Side-chain requirements for a nanobody against a BrnT family toxin

The most distinctive residue of the site is a loop glycine, which has no side chain to shield its backbone from an approaching protein. It lies between an isoleucine and a threonine in the target, a BrnT family toxin from Dyadobacter.

Target sequence: MIEFEWDQNNIKHVCDDYPERGNTVFGVESVFYDPDFLVTSKRLIRGELRYYAVGVNSLEMVKAVVYTISGTKVRPISCWPANKQTKRYYYENRKN

Starting nanobody: EVQLVESGGGLVQAGGSLRLSCVASGININNNIVAWYRQPPGNERDWVATILGGSTDKADSVKGRFTVSRDNAKNTLYLQMNSLEPEDTATYYCWDSRRKIWGQGTLVTVSS

All structures and binding effects described here come from computation rather than measurement. Numbering runs sequentially along each chain and follows no antibody scheme.

Initially, the binder's CDR2 and framework cover target Ile69, Gly71 and Thr72, and CDR2 also reaches target Tyr51 and Tyr67. CDR1 meets the backbone around target Pro35, while CDR3 lies along the target's amino terminus. Each design alters the current lead, meaning the best sequence so far.

(1) With the change of aspartate 57 to alanine in place, predicted binding stays about level. This CDR2 position still touches target Ile69 but loses its hydrogen bond to the target's Gly71 backbone. Elsewhere some packing is lost, while binder Thr56 gains a hydrogen bond to target Tyr51, which may compensate. The change is not kept.

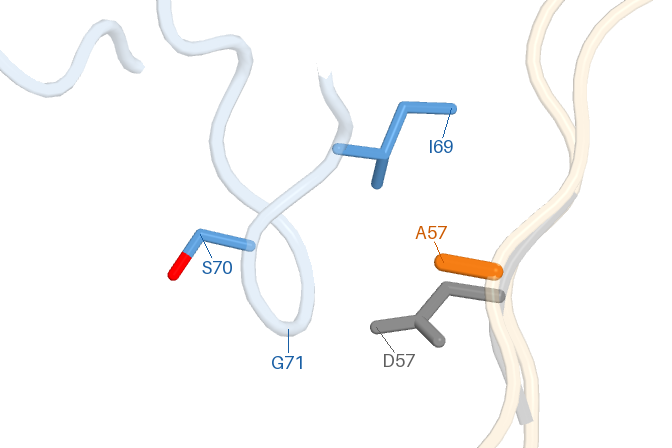
Aspartate 57 to alanine beside target Ile69, Ser70 and Gly71, with the old side chain gray, the new one orange and target residues blue. Only one of the repeated predictions is pictured each time, with dashes for its possible hydrogen bonds; a bond that most other predictions lack is treated as absent in the text.

(2) For the serine 97 to lysine variant, the interface is predicted to bind worse. The CDR3 serine forms a backbone-to-backbone hydrogen bond with target Met1, whereas the variant cannot be placed reliably. A long, charged side chain may be hard to accommodate where the backbones approach so closely.

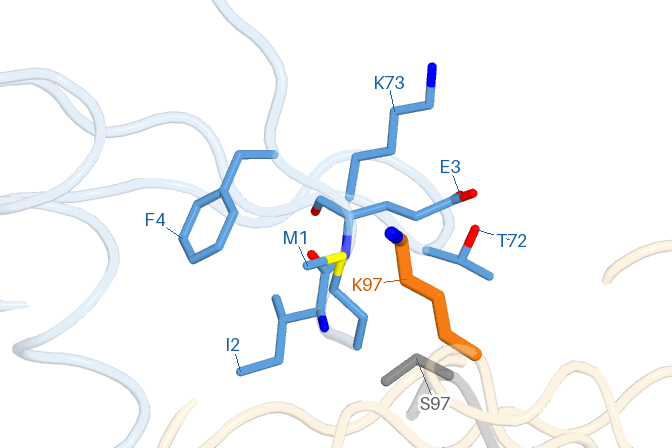
Serine 97 to lysine, overlaid on the earlier pose, near target Met1, Ile2 and Glu3.

(3) Should isoleucine 29 be changed to leucine, recognition of the target is expected to improve. Neither residue makes steady target contact from this CDR1 position, and binder Thr50 stops packing against target Gly71, so the contacts do not explain the gain. This design becomes the current lead.

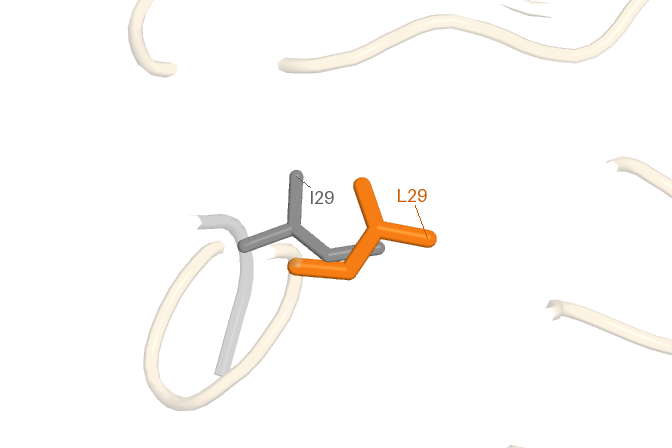
Isoleucine 29 to leucine, with no target residue near enough to draw.

(4) Relative to the current lead, asparagine 30 to arginine is predicted to bind worse. The CDR1 asparagine only grazes target Pro35, while arginine hydrogen-bonds to that residue's backbone and forms a salt bridge with target Asp36. These additions may not repay the cost of desolvating and ordering a flexible side chain.

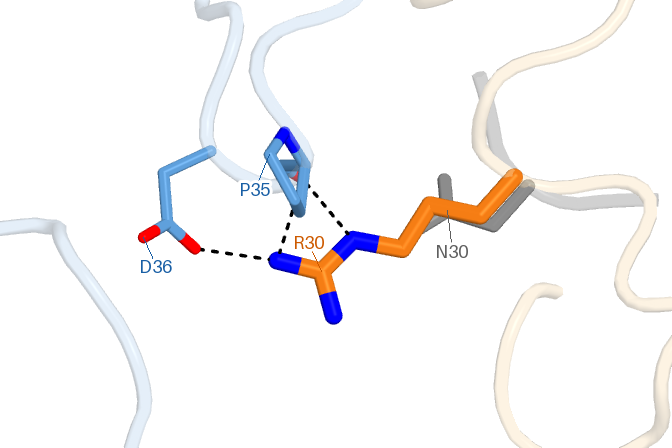
Asparagine 30 to arginine beside target Pro35 and Asp36.

(5) With aspartate 57 changed to glutamate, the modelled binder holds the target far less tightly. Aspartate rests against target Ile69 and bonds to the Gly71 backbone; glutamate yields no dependable arrangement. Since alanine is tolerated here, the extra length is a likelier cause than loss of that bond.

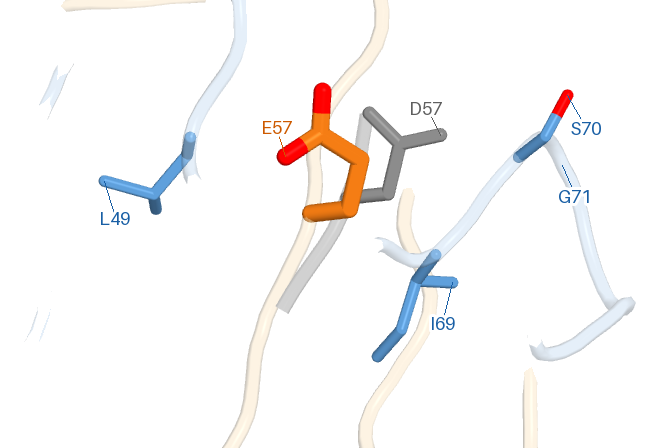
Aspartate 57 to glutamate near target Leu49, Ile69 and Gly71.

(6) Once serine 55 is changed to alanine, predicted binding falls sharply. This CDR2 serine nestles among target Tyr51, Tyr67 and Ile69 and hydrogen-bonds to Tyr67. Alanine lacks only the hydroxyl, yet the complex becomes uncertain, suggesting that this group helps anchor the loop.

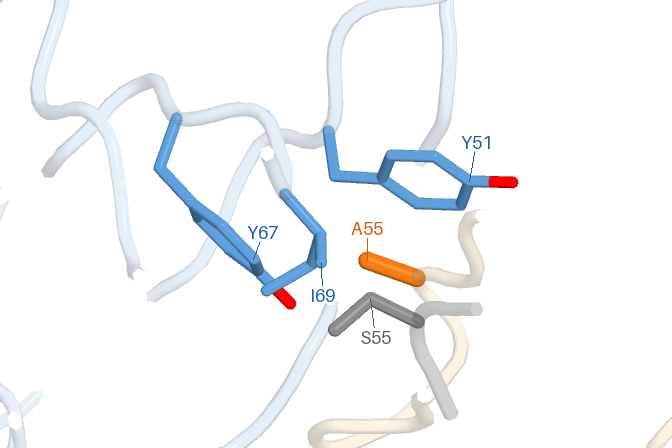
Serine 55 to alanine among target Tyr51, Tyr67 and Ile69.

(7) For the asparagine 30 to aspartate variant, the computed interface is weaker. A glancing contact with target Pro35 gives way to a salt bridge with target Lys95. Either charge thus finds a partner from this position without benefit, perhaps because exposed ion pairs compete with water.

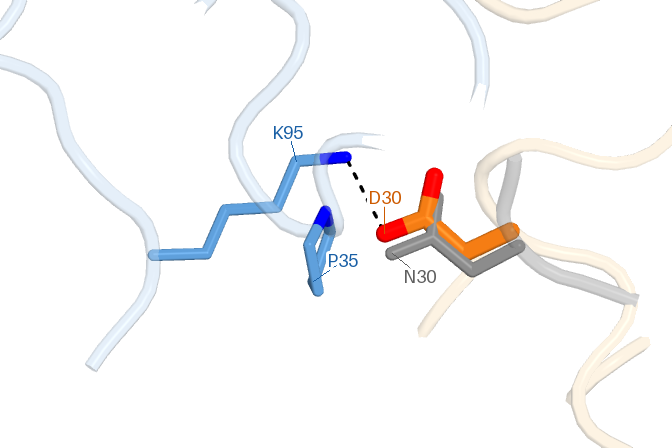
Asparagine 30 to aspartate with target Pro35 and Lys95.

(8) Should threonine 50 be changed to leucine, recognition is expected to deteriorate greatly. The CDR2 threonine hydrogen-bonds to the backbone of target Gly71, and the variant finds no convincing placement. Leucine cannot supply that bond, and its bulk may crowd the target loop.

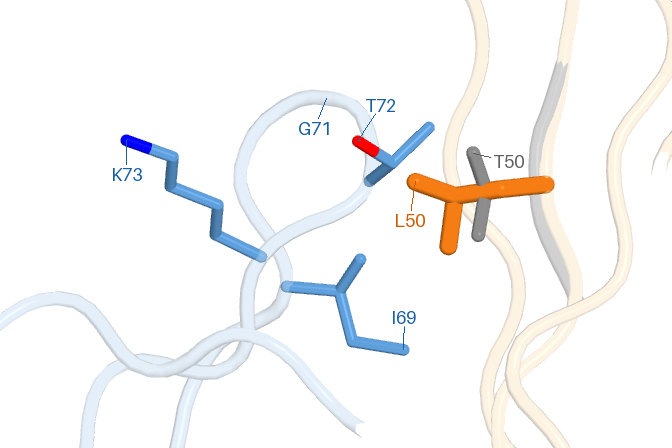
Threonine 50 to leucine, overlaid on the earlier pose, near target Ile69, Gly71 and Thr72.

(9) Compared with the current lead, lysine 100 to aspartate is predicted to bind far worse. The CDR3 lysine, salt-bridged to target Glu3 in the starting design, only brushes it in the current lead. Aspartate leaves the binding mode unresolved; repulsion from Glu3 is plausible, although so slight a contact hardly explains so large a loss.

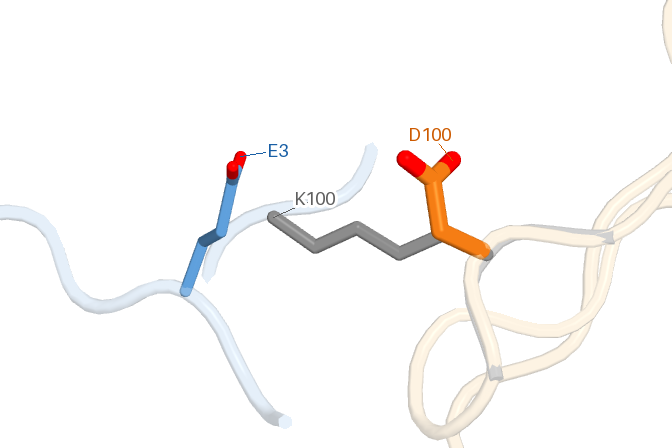
Lysine 100 to aspartate, overlaid on the earlier pose, near target Glu3.

(10) With isoleucine 33 changed to leucine, the modelled binder grips the target more tightly. In the current lead this CDR1 isoleucine lies against target Ile2, whereas leucine also reaches target Thr72. Moving the branch outward apparently improves the nonpolar fit, even though binder Ser55 loses contact with target Ile69. Leu33 is carried forward alongside Leu29.

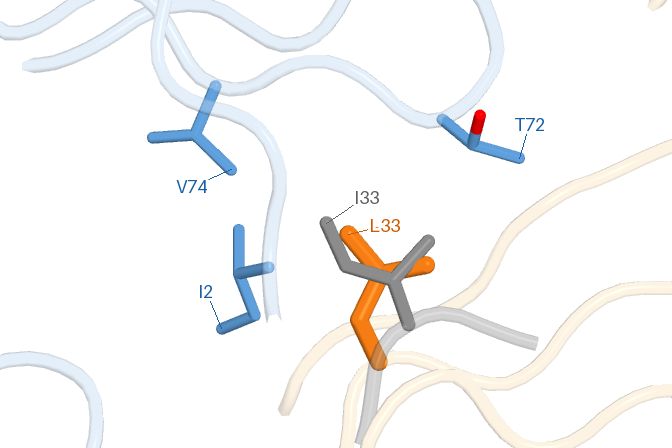
Isoleucine 33 to leucine beside target Ile2, Thr72 and Val74.

(11) With the change of leucine 33 to phenylalanine in place, predicted binding drops steeply. Leucine fits against target Ile2 and Thr72, but no trustworthy complex emerges with phenylalanine. The space probably suits an aliphatic side chain and is too confined for a rigid ring.

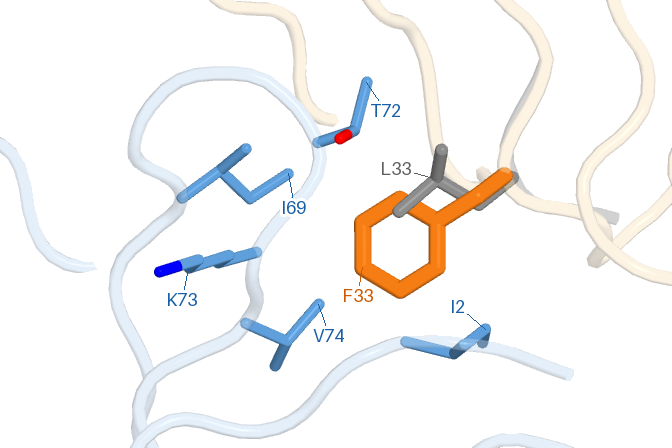
Leucine 33 to phenylalanine, overlaid on the earlier pose, near target Ile2, Thr72 and Val74.

(12) For the serine 55 to threonine variant, the interface is predicted to bind far worse. Serine contacts target Tyr51 and Tyr67 and bonds to the latter. Threonine retains a hydroxyl, yet its placement is uncertain, so the added methyl group may clash or turn the hydroxyl away.

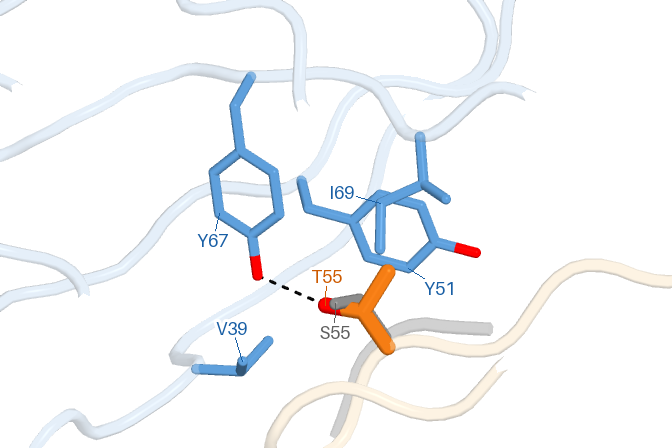
Serine 55 to threonine among target Val39, Tyr51, Tyr67 and Ile69.

(13) Should threonine 50 be changed to serine, computed recognition deteriorates severely. Serine could in principle preserve the bond to the target's Gly71 backbone, but the variant has no well-defined position. Taken with the leucine result, this suggests a need for both the hydroxyl and the compact branch that orients it.

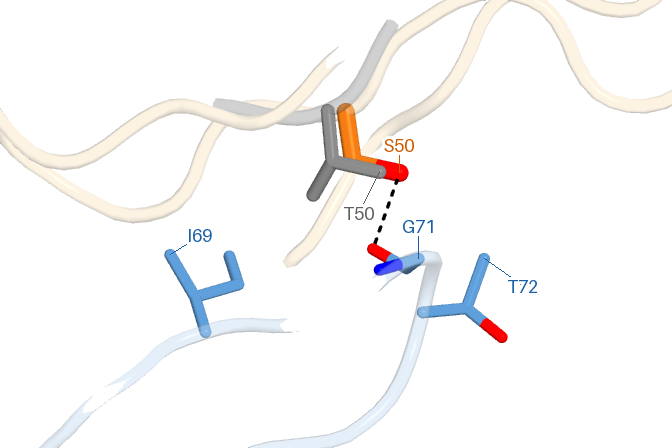
Threonine 50 to serine beside target Ile69, Gly71 and Thr72.

(14) Relative to the current lead, asparagine 31 to lysine is expected to bind worse. The CDR1 asparagine lies against target Pro35 and Phe37 and hydrogen-bonds to their backbone. Lysine retains only packing with Pro35, presumably because its distant amine cannot reproduce the geometry of a short amide.

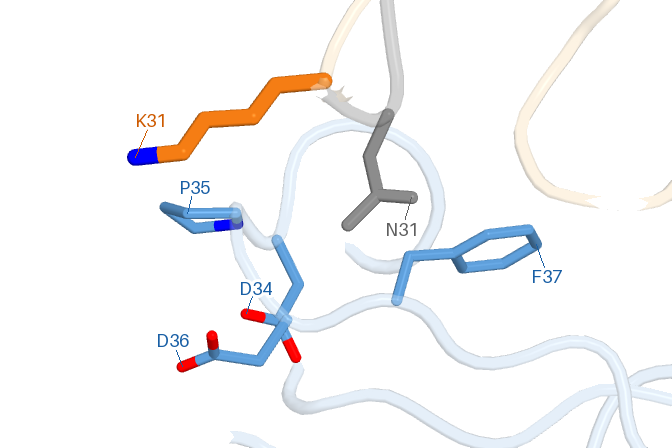
Asparagine 31 to lysine along target Asp34, Pro35, Asp36 and Phe37.

(15) With serine 55 changed to glutamine, the modelled binder holds the target much less tightly. Serine's fit against target Tyr51 and Tyr67 is replaced by no credible arrangement. Glutamine can form hydrogen bonds but is probably too long for a niche that seems to need a small, unbranched hydroxyl side chain.

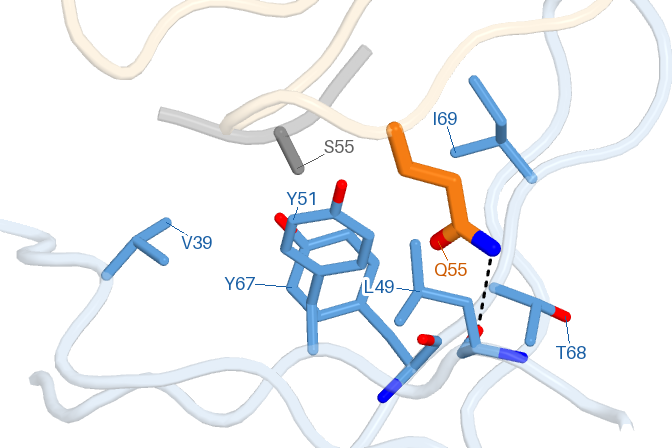
Serine 55 to glutamine near target Val39, Tyr51, Tyr67 and Ile69.

(16) Once glycine 54 is changed to serine, predicted binding rises. The CDR2 glycine skims target Val39 and Tyr51, and serine skims only Val39, so direct contacts do not account for the gain. Serine may instead restrain the loop next to binder Ser55. The change joins the current lead.

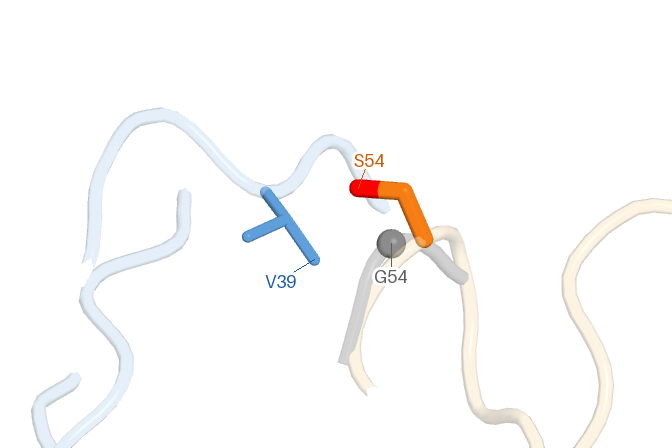
Glycine 54 to serine near target Val39.

(17) For the asparagine 31 to methionine variant, the computed interface is far weaker. Methionine lies against target Pro35 and Phe37 but forfeits asparagine's hydrogen bonds to their backbone. Nonpolar contact seems a poor substitute, possibly because it covers polar groups without satisfying them.

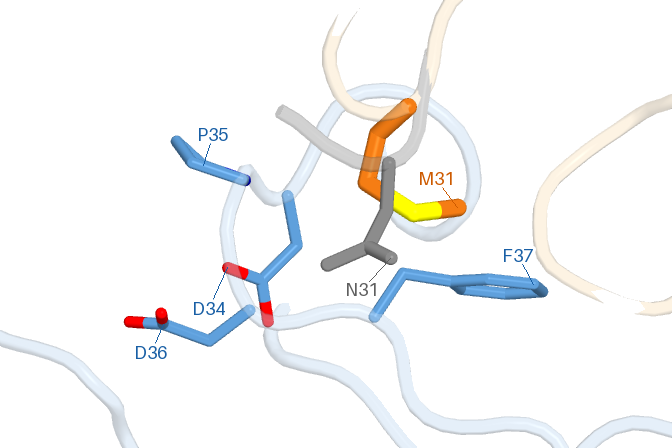
Asparagine 31 to methionine beside target Pro35 and Phe37.

(18) Should asparagine 31 be changed to glycine, recognition is expected to deteriorate. The bonds to target Pro35 and Phe37 vanish, leaving faint contact with target Phe32 through Pro35. Binder Leu52 also loses its packing against target Phe32 and Tyr67, which suggests that the asparagine helps seat neighbouring parts of the interface.

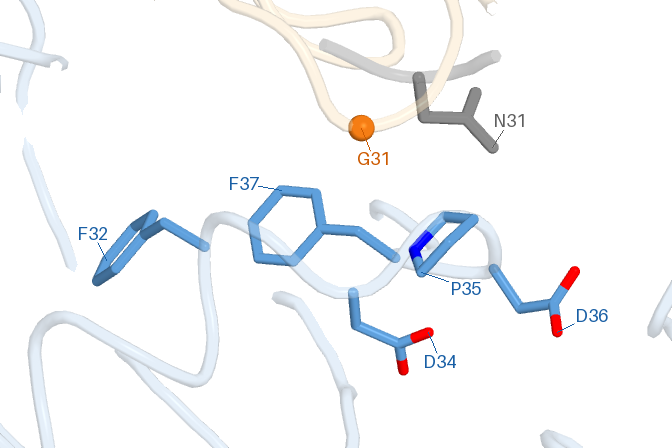
Asparagine 31 to glycine near target Phe32, Pro35 and Phe37.

The best design overall is design 16, which combines isoleucine 29 to leucine, isoleucine 33 to leucine and glycine 54 to serine. It is predicted to bind far better than the starting nanobody, and its interface is modelled with confidence.

Final sequence: EVQLVESGGGLVQAGGSLRLSCVASGINLNNNLVAWYRQPPGNERDWVATILGSSTDKADSVKGRFTVSRDNAKNTLYLQMNSLEPEDTATYYCWDSRRKIWGQGTLVTVSS

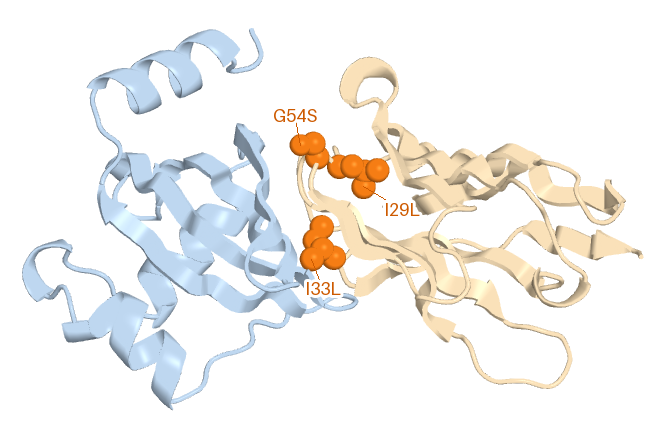
The final complex, with the target pale blue, the binder pale orange and the side chains that differ from the start as orange spheres.

Against this target, the predictions favor compact polar side chains at the main anchoring points. Binder Asn31 offers an amide to the backbone of target Pro35 and Phe37, Thr50 a branched hydroxyl side chain to target Gly71, and Ser55 an unbranched one to target Tyr67. Binder position 57 accepts aspartate or alanine. Leucine is preferred at binder position 33, against target Ile2 and Thr72, while binder Leu29 and Ser54 appear to help indirectly.

In the final model, binder Tyr37, Trp47 and Trp95 cover the target's glycine loop, Leu52 meets target Phe32, Phe37 and Tyr67, and Arg98 engages target Tyr33, although none of these binder positions is tested by a change. The predictions disfavor added bulk at binder positions 50, 55, 57 and 97, phenylalanine at 33, either charge at 30 and charge reversal at 100. They also argue against replacing binder Asn31, Thr50 or Ser55, the last two even with their closest chemical relatives.